# Designing a minibinder against UPF0102 protein DRH89_03790

The target is UPF0102 protein DRH89_03790 from Candidatus Cloacimonadota.

Target sequence: MINNIKRIGTEGEKKAKDFLISNNYKIIKTNFHSPYGEIDIIAQDGEILVFIEVKTRSSDLDSALNSISISKRKKISKTASYFLSKNDAFYDVFTRFDVIIILNSRTHTSLKHIKEAFVPTF

Starting binder: QKLSEEELIELATKMAIKQQLFKLEKENGSTFSISDFSDEDLKSVFDFAFFYFIIFYNRYFGKER

This is the structural model for those sequences.
């Protein structure tokens, strides 16, 4: 059970990464850890550094898929701040927080990229 | 070199404003000014200014550990 959930999440993250590359994002880091939490993908969209949460679902997309819990938004925001505090290479970059939803339905897989899904939360 | 708290707030606020202008211009294909910000734009600027303040504080003001 737990190993299958990790494997499904890893496959979703790989799909999200490949999608981003195909859309001309530069992948900076994957599975970045901090004392405050984790960020699935850090990528650059031109002048914008993007912190990306990947969600994998097995049912149709609905409005609930656009929400990230306040607790999760706080963890991602603190982790992004930590990353930028440690990486002088990103001194003067704009930032954005996105969600990528991988929908694995019975008949197909689809991807929804929600740009600026939330703002920094503390 | 360490910056004062006031200098960090100013830097963070300027960065958040520049970011919001850039995003609006990218989305709409025209130029914007601060006077064009909606309430939602101002809220976003506030949240990002705080985010950038934390980053700049840790880089330029805070004690090293």
């Amino acid at each position: 059970m737990i190993n299958n959930i990790k494997r499904i999440g890893t496959e979703g993250e790989k799909k999200a990464k490949d999608f981003l590359i195909s859309n001309n994002y530069k992948i900076i880091k994957t599975n970045f850890h901090s004392p405050y939490g984790e960020i699935d993908i850090i990528a650059q969209d031109g002048e914008i550094l993007v912190f990306i949460e990947v969600k994998t679902r097995s049912s149709d997309l609905d409005s609930a898929l656009n929400s990230i819990s306040i607790s999760k938004r706080k963890k991602i925001s603190k982790t992004a701040s930590y990353f930028l505090s440690k990486n002088d290479a990103f001194y003067d970059v704009f930032t954005r927080f996105d969600v990528i939803i991988i929908l694995n339905s019975r008949t197909h897989t689809s991807l929804k990229h929600i740009k600026e899904a939330f703002v920094p939360t503390f | 070199q360490k910056l004062s708290e006031e200098e960090l707030i100013e830097l963070a606020t300027k960065m958040a404003i520049k970011q919001q202008l850039f995003k609006l211009e990218k989305e709409n294909g025209s130029t914007f000014s601060i006077s064009d910000f909606s309430d939602e734009d101002l809220k976003s600027v506030f949240d990002f200014a705080f985010f950038y303040f934390i980053i700049f504080y840790n880089r330029y003001f805070g004690k090293e550990r």

All structures and outcomes here are computed, and none has been checked by experiment.

## The second helix and the hydrophobic patch

Problem 1. The binder's F51 sits in a largely hydrophobic target patch including A80, L84, F97 and F122. Its K18 touches target F94, F56 grazes Y91, and R59 hydrogen-bonds to the L84 and Y91 backbones. What does K18R+F51L+F56S+R59Q do?

Solution. The variant is predicted to bind far worse, with no reliable placement on the target. Leucine may underfill the patch, though any of the mutations could contribute.

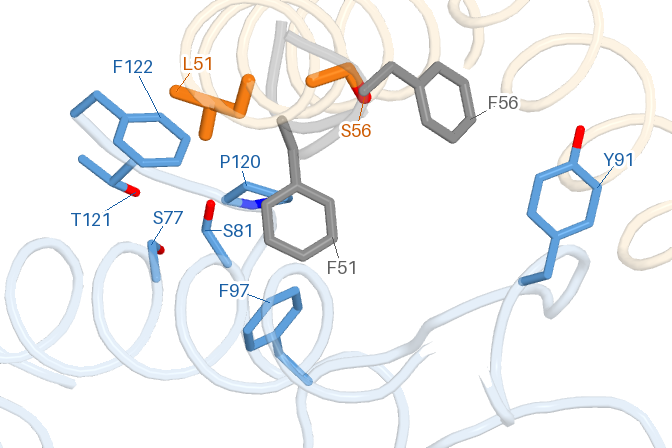
F51L and F56S, overlaid on the earlier pose near target Y91, F97 and F122, with old side chains gray, new ones orange and target residues blue. Here and below, any dashes link polar atoms that lie close in one sampled model; a bond that most other predictions lack is treated as absent in the text.

Problem 2. Binder F48 rests on target T95, F97, V119 and P120, while S44 skims E116 and V119. How does S44D+F48H+F51Q+R59H fare?

Solution. The modelled interaction gets much weaker, and no dependable pose emerges. Polar replacements probably suit the greasy surface poorly, and aspartate may repel target E116.

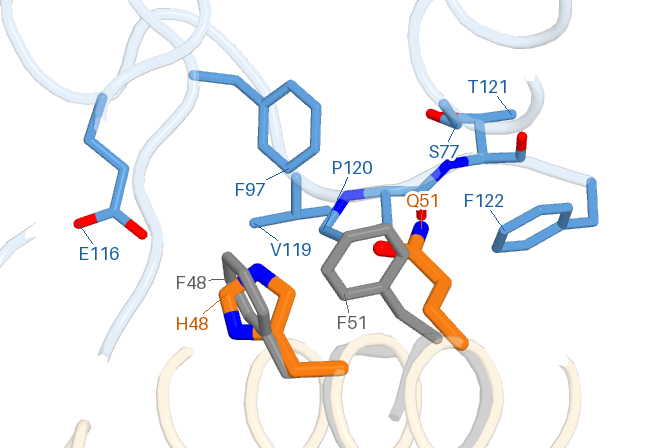
F51Q and F48H, overlaid on the earlier pose near target F97, V119 and F122.

## The edges of the interface

Problem 3. Binder S44 hardly reaches target E116 and V119. What happens with S44K alone?

Solution. It is predicted to improve binding and becomes the running best. The lysine lies against both residues and forms a salt bridge with E116, although binder K23 stops packing there. Added reach and complementary charge likely explain the gain.

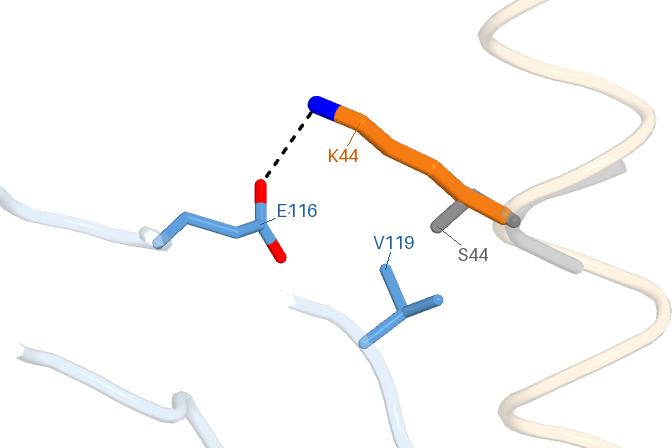
S44K beside target E116 and V119.

Problem 4. Binder L21 has no lasting target contact, I55 rests on target S81 and L84, F56 grazes Y91, and N58 brushes S81 and S85. What about L21K+I55V+F56Y+N58D?

Solution. The modelled interaction gets stronger, and these mutations join S44K in the running best. V55 keeps the same partners, Y56 brushes target D92, D58 brushes S85, and K21 stays free. Such small contact changes do not explain the gain.

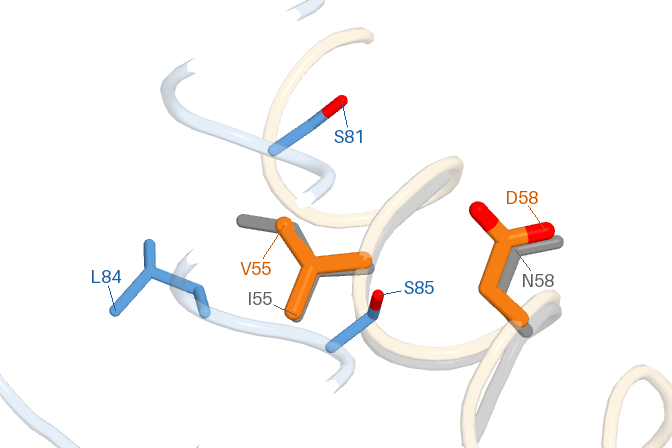
I55V and N58D near target S81, L84 and S85.

Problem 5. On the first helix, binder Q19 touches target F94 and hydrogen-bonds to the T95 backbone. What does Q19R change?

Solution. The mutation is predicted to be harmless but no real help, so it is not kept. Arginine retains both contacts and adds a salt bridge to target E116, while binder K23 trades its T95 hydrogen bond for packing on E116. Gains and losses may cancel.

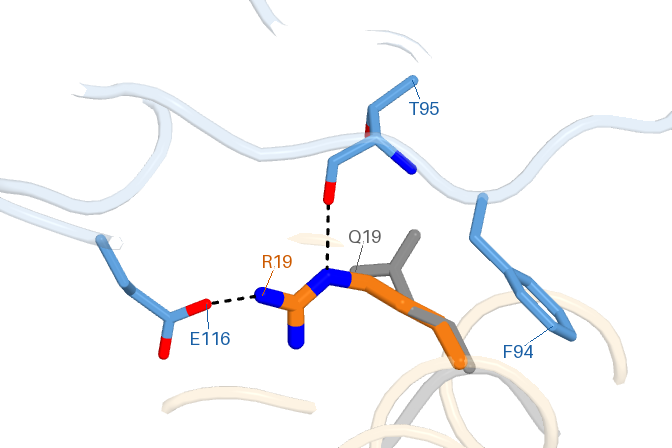
Q19R with target F94, T95 and E116.

## Aromatic contacts on both helices

Problem 6. Binder F48 spans target T95, F97, V119 and P120. How does F48L compare?

Solution. It is predicted to impair binding. Leucine reaches only P120, and the binder loses K23's hydrogen bond to T95 and K44's salt bridge, while its E27 nears the like-charged target E116. The ring's breadth apparently matters, beyond simply being hydrophobic.

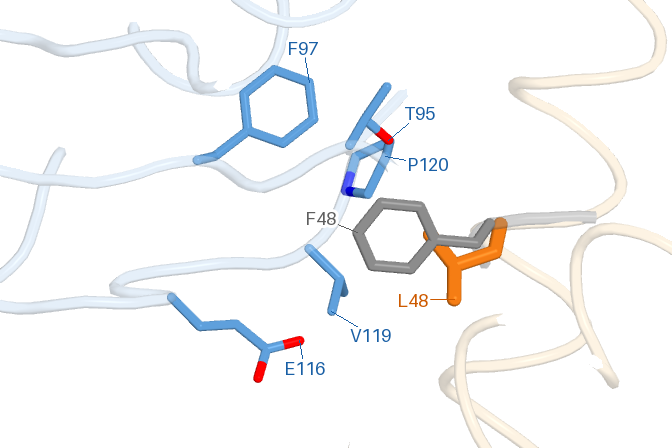
F48L among target T95, F97, V119 and P120.

Problem 7. Binder M15 lies along target D92, V93 and F94, F22 against E47, I48 and F94, and F50 against F122. What follows from M15Q+F22H+F48L+F50I?

Solution. This design is predicted to bind worse. Q15 exchanges packing for a hydrogen bond to the V93 backbone, H22 keeps only F94, L48 keeps only P120, and I50 still meets F122. Since F48L is unfavorable alone, the others' effects are unclear.

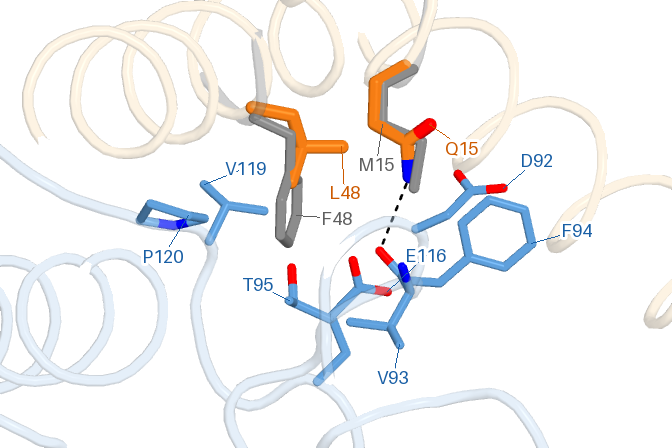
F48L and M15Q near target D92, V93, F94 and P120.

Problem 8. Binder S30 sits in a loop with no regular target contact, while M15, F48 and F50 pack as just described. What does M15L+S30E+F48L+F50P do?

Solution. The modelled interaction gets far weaker. L15 loses target V93, L48 again holds only P120, E30 stays free, and P50 leaves F122. Proline may distort the second helix, compounding the cost of F48L.

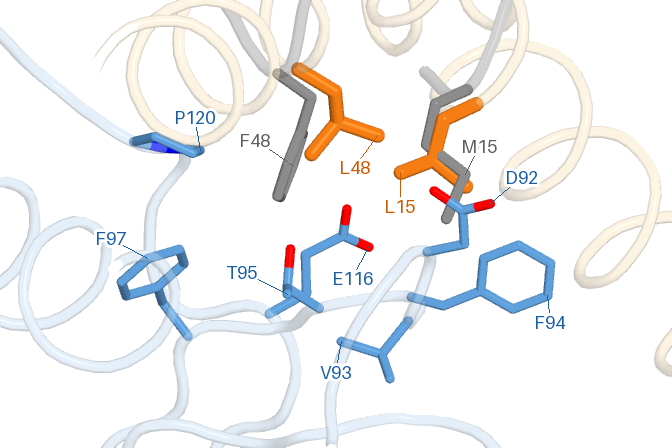
F48L and M15L near target D92, F94, F97 and P120.

Problem 9. Binder F22 covers target E47, I48 and F94, K26 forms a salt bridge with D45, D47 touches V119, and Y56 grazes D92. How does F22L+K26R+D47E+Y56H fare?

Solution. The combination is predicted to be very harmful. L22 retains only F94 and R26 loses the salt bridge, though E47 on the binder still touches V119 and H56 packs on Y91. Binder K23 and Y52 each lose a backbone hydrogen bond, suggesting that the damage spreads.

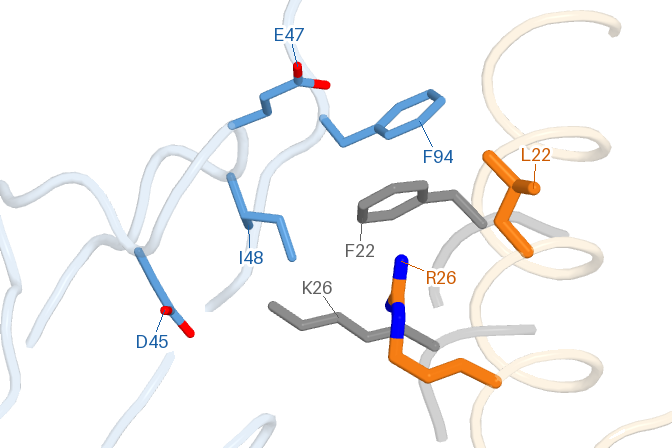
F22L and K26R near target D45, E47, I48 and F94.

## Along the second helix

Problem 10. Binder K44 pairs with target E116, V55 rests on S81 and L84, D58 brushes S85, and K21 is free. What does K21L+K44S+V55I+D58N do?

Solution. Restoring these starting residues is predicted to impair binding. S44 cannot make the salt bridge, and binder Y52 stops packing on target T95, while the other mutated positions keep their contacts. The lost lysine at 44 is a plausible contributor, given round 3.

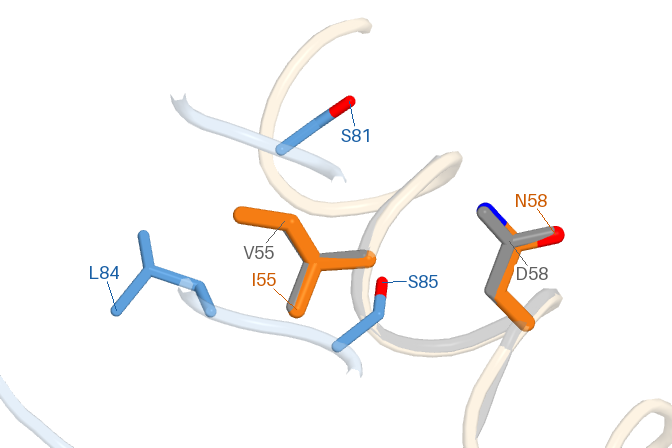
V55I and D58N beside target S81, L84 and S85.

Problem 11. Binder F51 nestles among target A80, S81, L84, T95, F97, P120 and F122. What is the effect of adding a hydroxyl with F51Y?

Solution. The variant is predicted to bind much worse. Tyrosine loses A80 and T95, and binder F48 and Y52 also stop packing on T95. The patch seems too snug or too nonpolar for the hydroxyl.

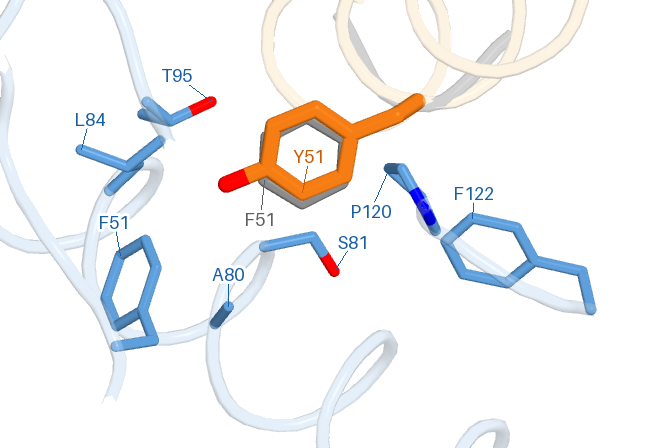
Binder F51Y among target A80, L84, F122 and the target's own F51.

Problem 12. Binder R59 now hydrogen-bonds to the target's L84 backbone and lies against S85 and Y91. What happens with R59G?

Solution. The modelled interaction weakens sharply. Glycine keeps none of these contacts, the binder shifts, and distant K23, K44 and F48 lose interactions too. Arginine probably anchors this end of the helix, which glycine may also loosen.

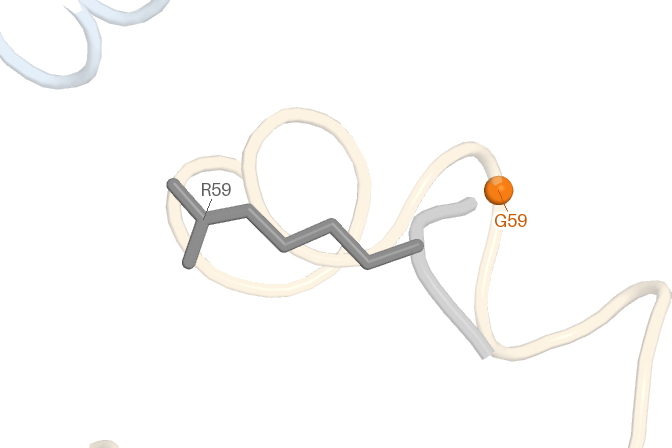
R59G, with the old binder overlaid on the new pose and no target residue near enough to draw.

Problem 13. Binder F22 covers target I48 and F94, F51 fills the hydrophobic patch, Y56 skims D92, and K63 has no stable partner. What about F22L+F51L+Y56L+K63R?

Solution. These mutations are predicted to be severely harmful, leaving no credible pose. Removing rings from both helices likely costs too much packing, although no single mutation can be blamed.

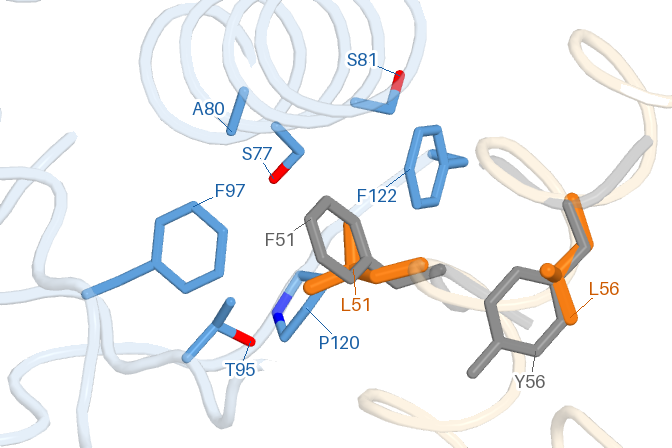
F51L and Y56L, overlaid on the earlier pose near target A80, F97 and F122.

Problem 14. Binder Y52 hydrogen-bonds to the target's V93 and T95 backbones and to T95's side chain, and packs on T95. F50 touches F122, D58 skims S85, and K63 is free. How does F50L+Y52E+D58S+K63E fare?

Solution. It is predicted to impair binding greatly, and the pose becomes uncertain. Glutamate probably cannot replace tyrosine's ring and hydrogen-bond donor, though its effect is not isolated.

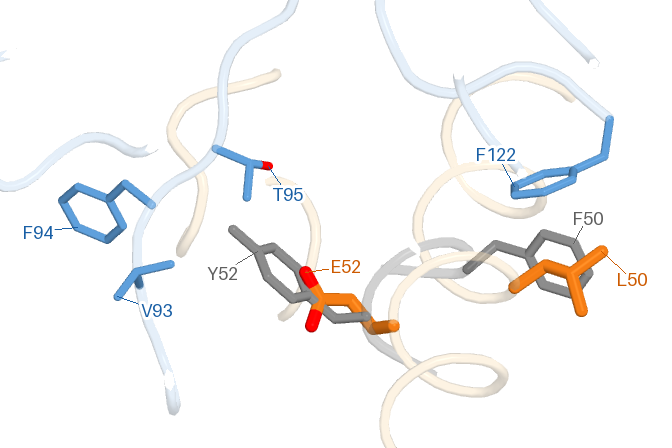
Y52E and F50L near target V93, T95 and F122.

## The first helix and the target strand

Problem 15. Binder Q19 meets target F94 and the T95 backbone. What does Q19Y do?

Solution. The design is predicted to bind far worse. Tyrosine keeps those contacts and adds packing on T95, but binder K23 loses its T95 hydrogen bond and F48 loses T95 and F97. Since flexible arginine is tolerated here, the rigid ring may be crowding its neighbors.

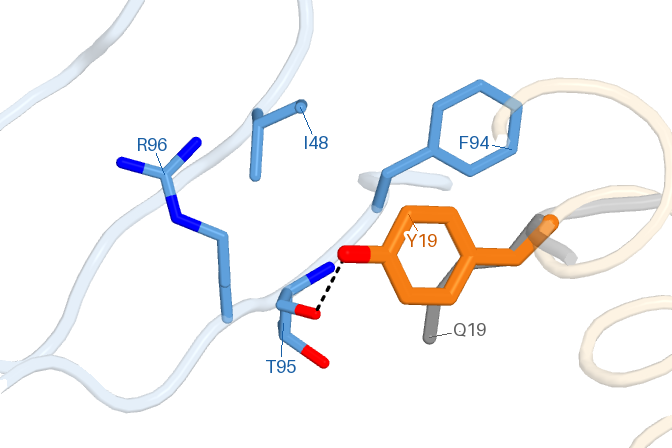
Q19Y beside target I48, F94, T95 and R96.

Problem 16. Binder M15 and Q19 both touch target F94, F51 occupies the hydrophobic patch, and R59 bonds to the L84 backbone. What follows from M15F+Q19I+F51N+R59Y?

Solution. The modelled interaction gets drastically weaker, with no trustworthy pose. Small, polar asparagine is a likely cause, and isoleucine's side chain cannot hydrogen-bond to T95, but their shares are unknown.

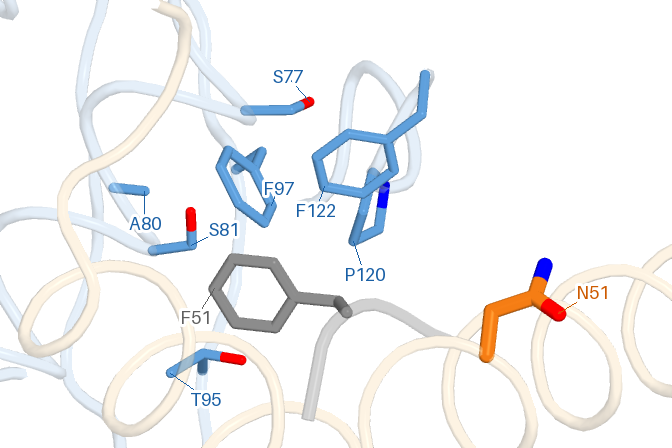
F51N, overlaid on the earlier pose near target A80, F97 and F122.

## What the target wants

The overall best comes from round 4 and carries L21K+S44K+I55V+F56Y+N58D. It has a confidently modelled interface and is predicted to bind far better than the start.

Final binder: QKLSEEELIELATKMAIKQQKFKLEKENGSTFSISDFSDEDLKKVFDFAFFYFIVYYDRYFGKER

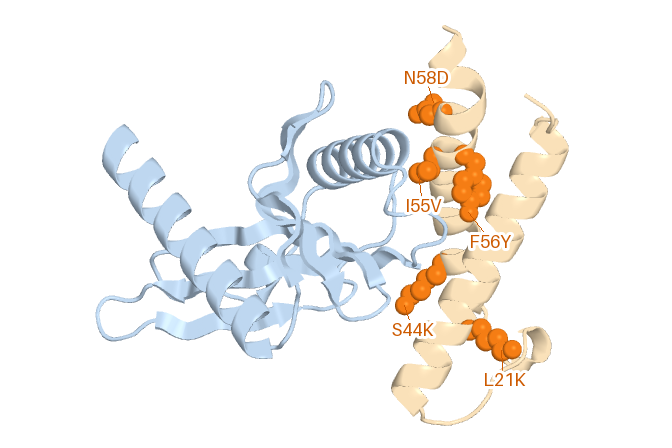
The final complex, with the target pale blue, the binder pale orange and side chains that differ from the start as orange spheres.

The predictions favor phenylalanine at binder positions 48 and 51, covering the target's hydrophobic surface around F97 and P120. Around that core they favor lysine at 44 for target E116, arginine at 59 for the L84 backbone, and flexible, polar glutamine or arginine at 19 for the T95 backbone.

Binder M15, F22, K26, F50 and Y52 also look worth keeping, although they are changed only in combinations. M15 and F22 pack around target F94, K26 pairs with D45, F50 meets F122, and Y52 bonds to V93 and T95.

The predictions disfavor leucine at 48, tyrosine at 19 or 51, and glycine at 59. With less certainty, they also argue against smaller or polar residues at 51 and proline within the second helix.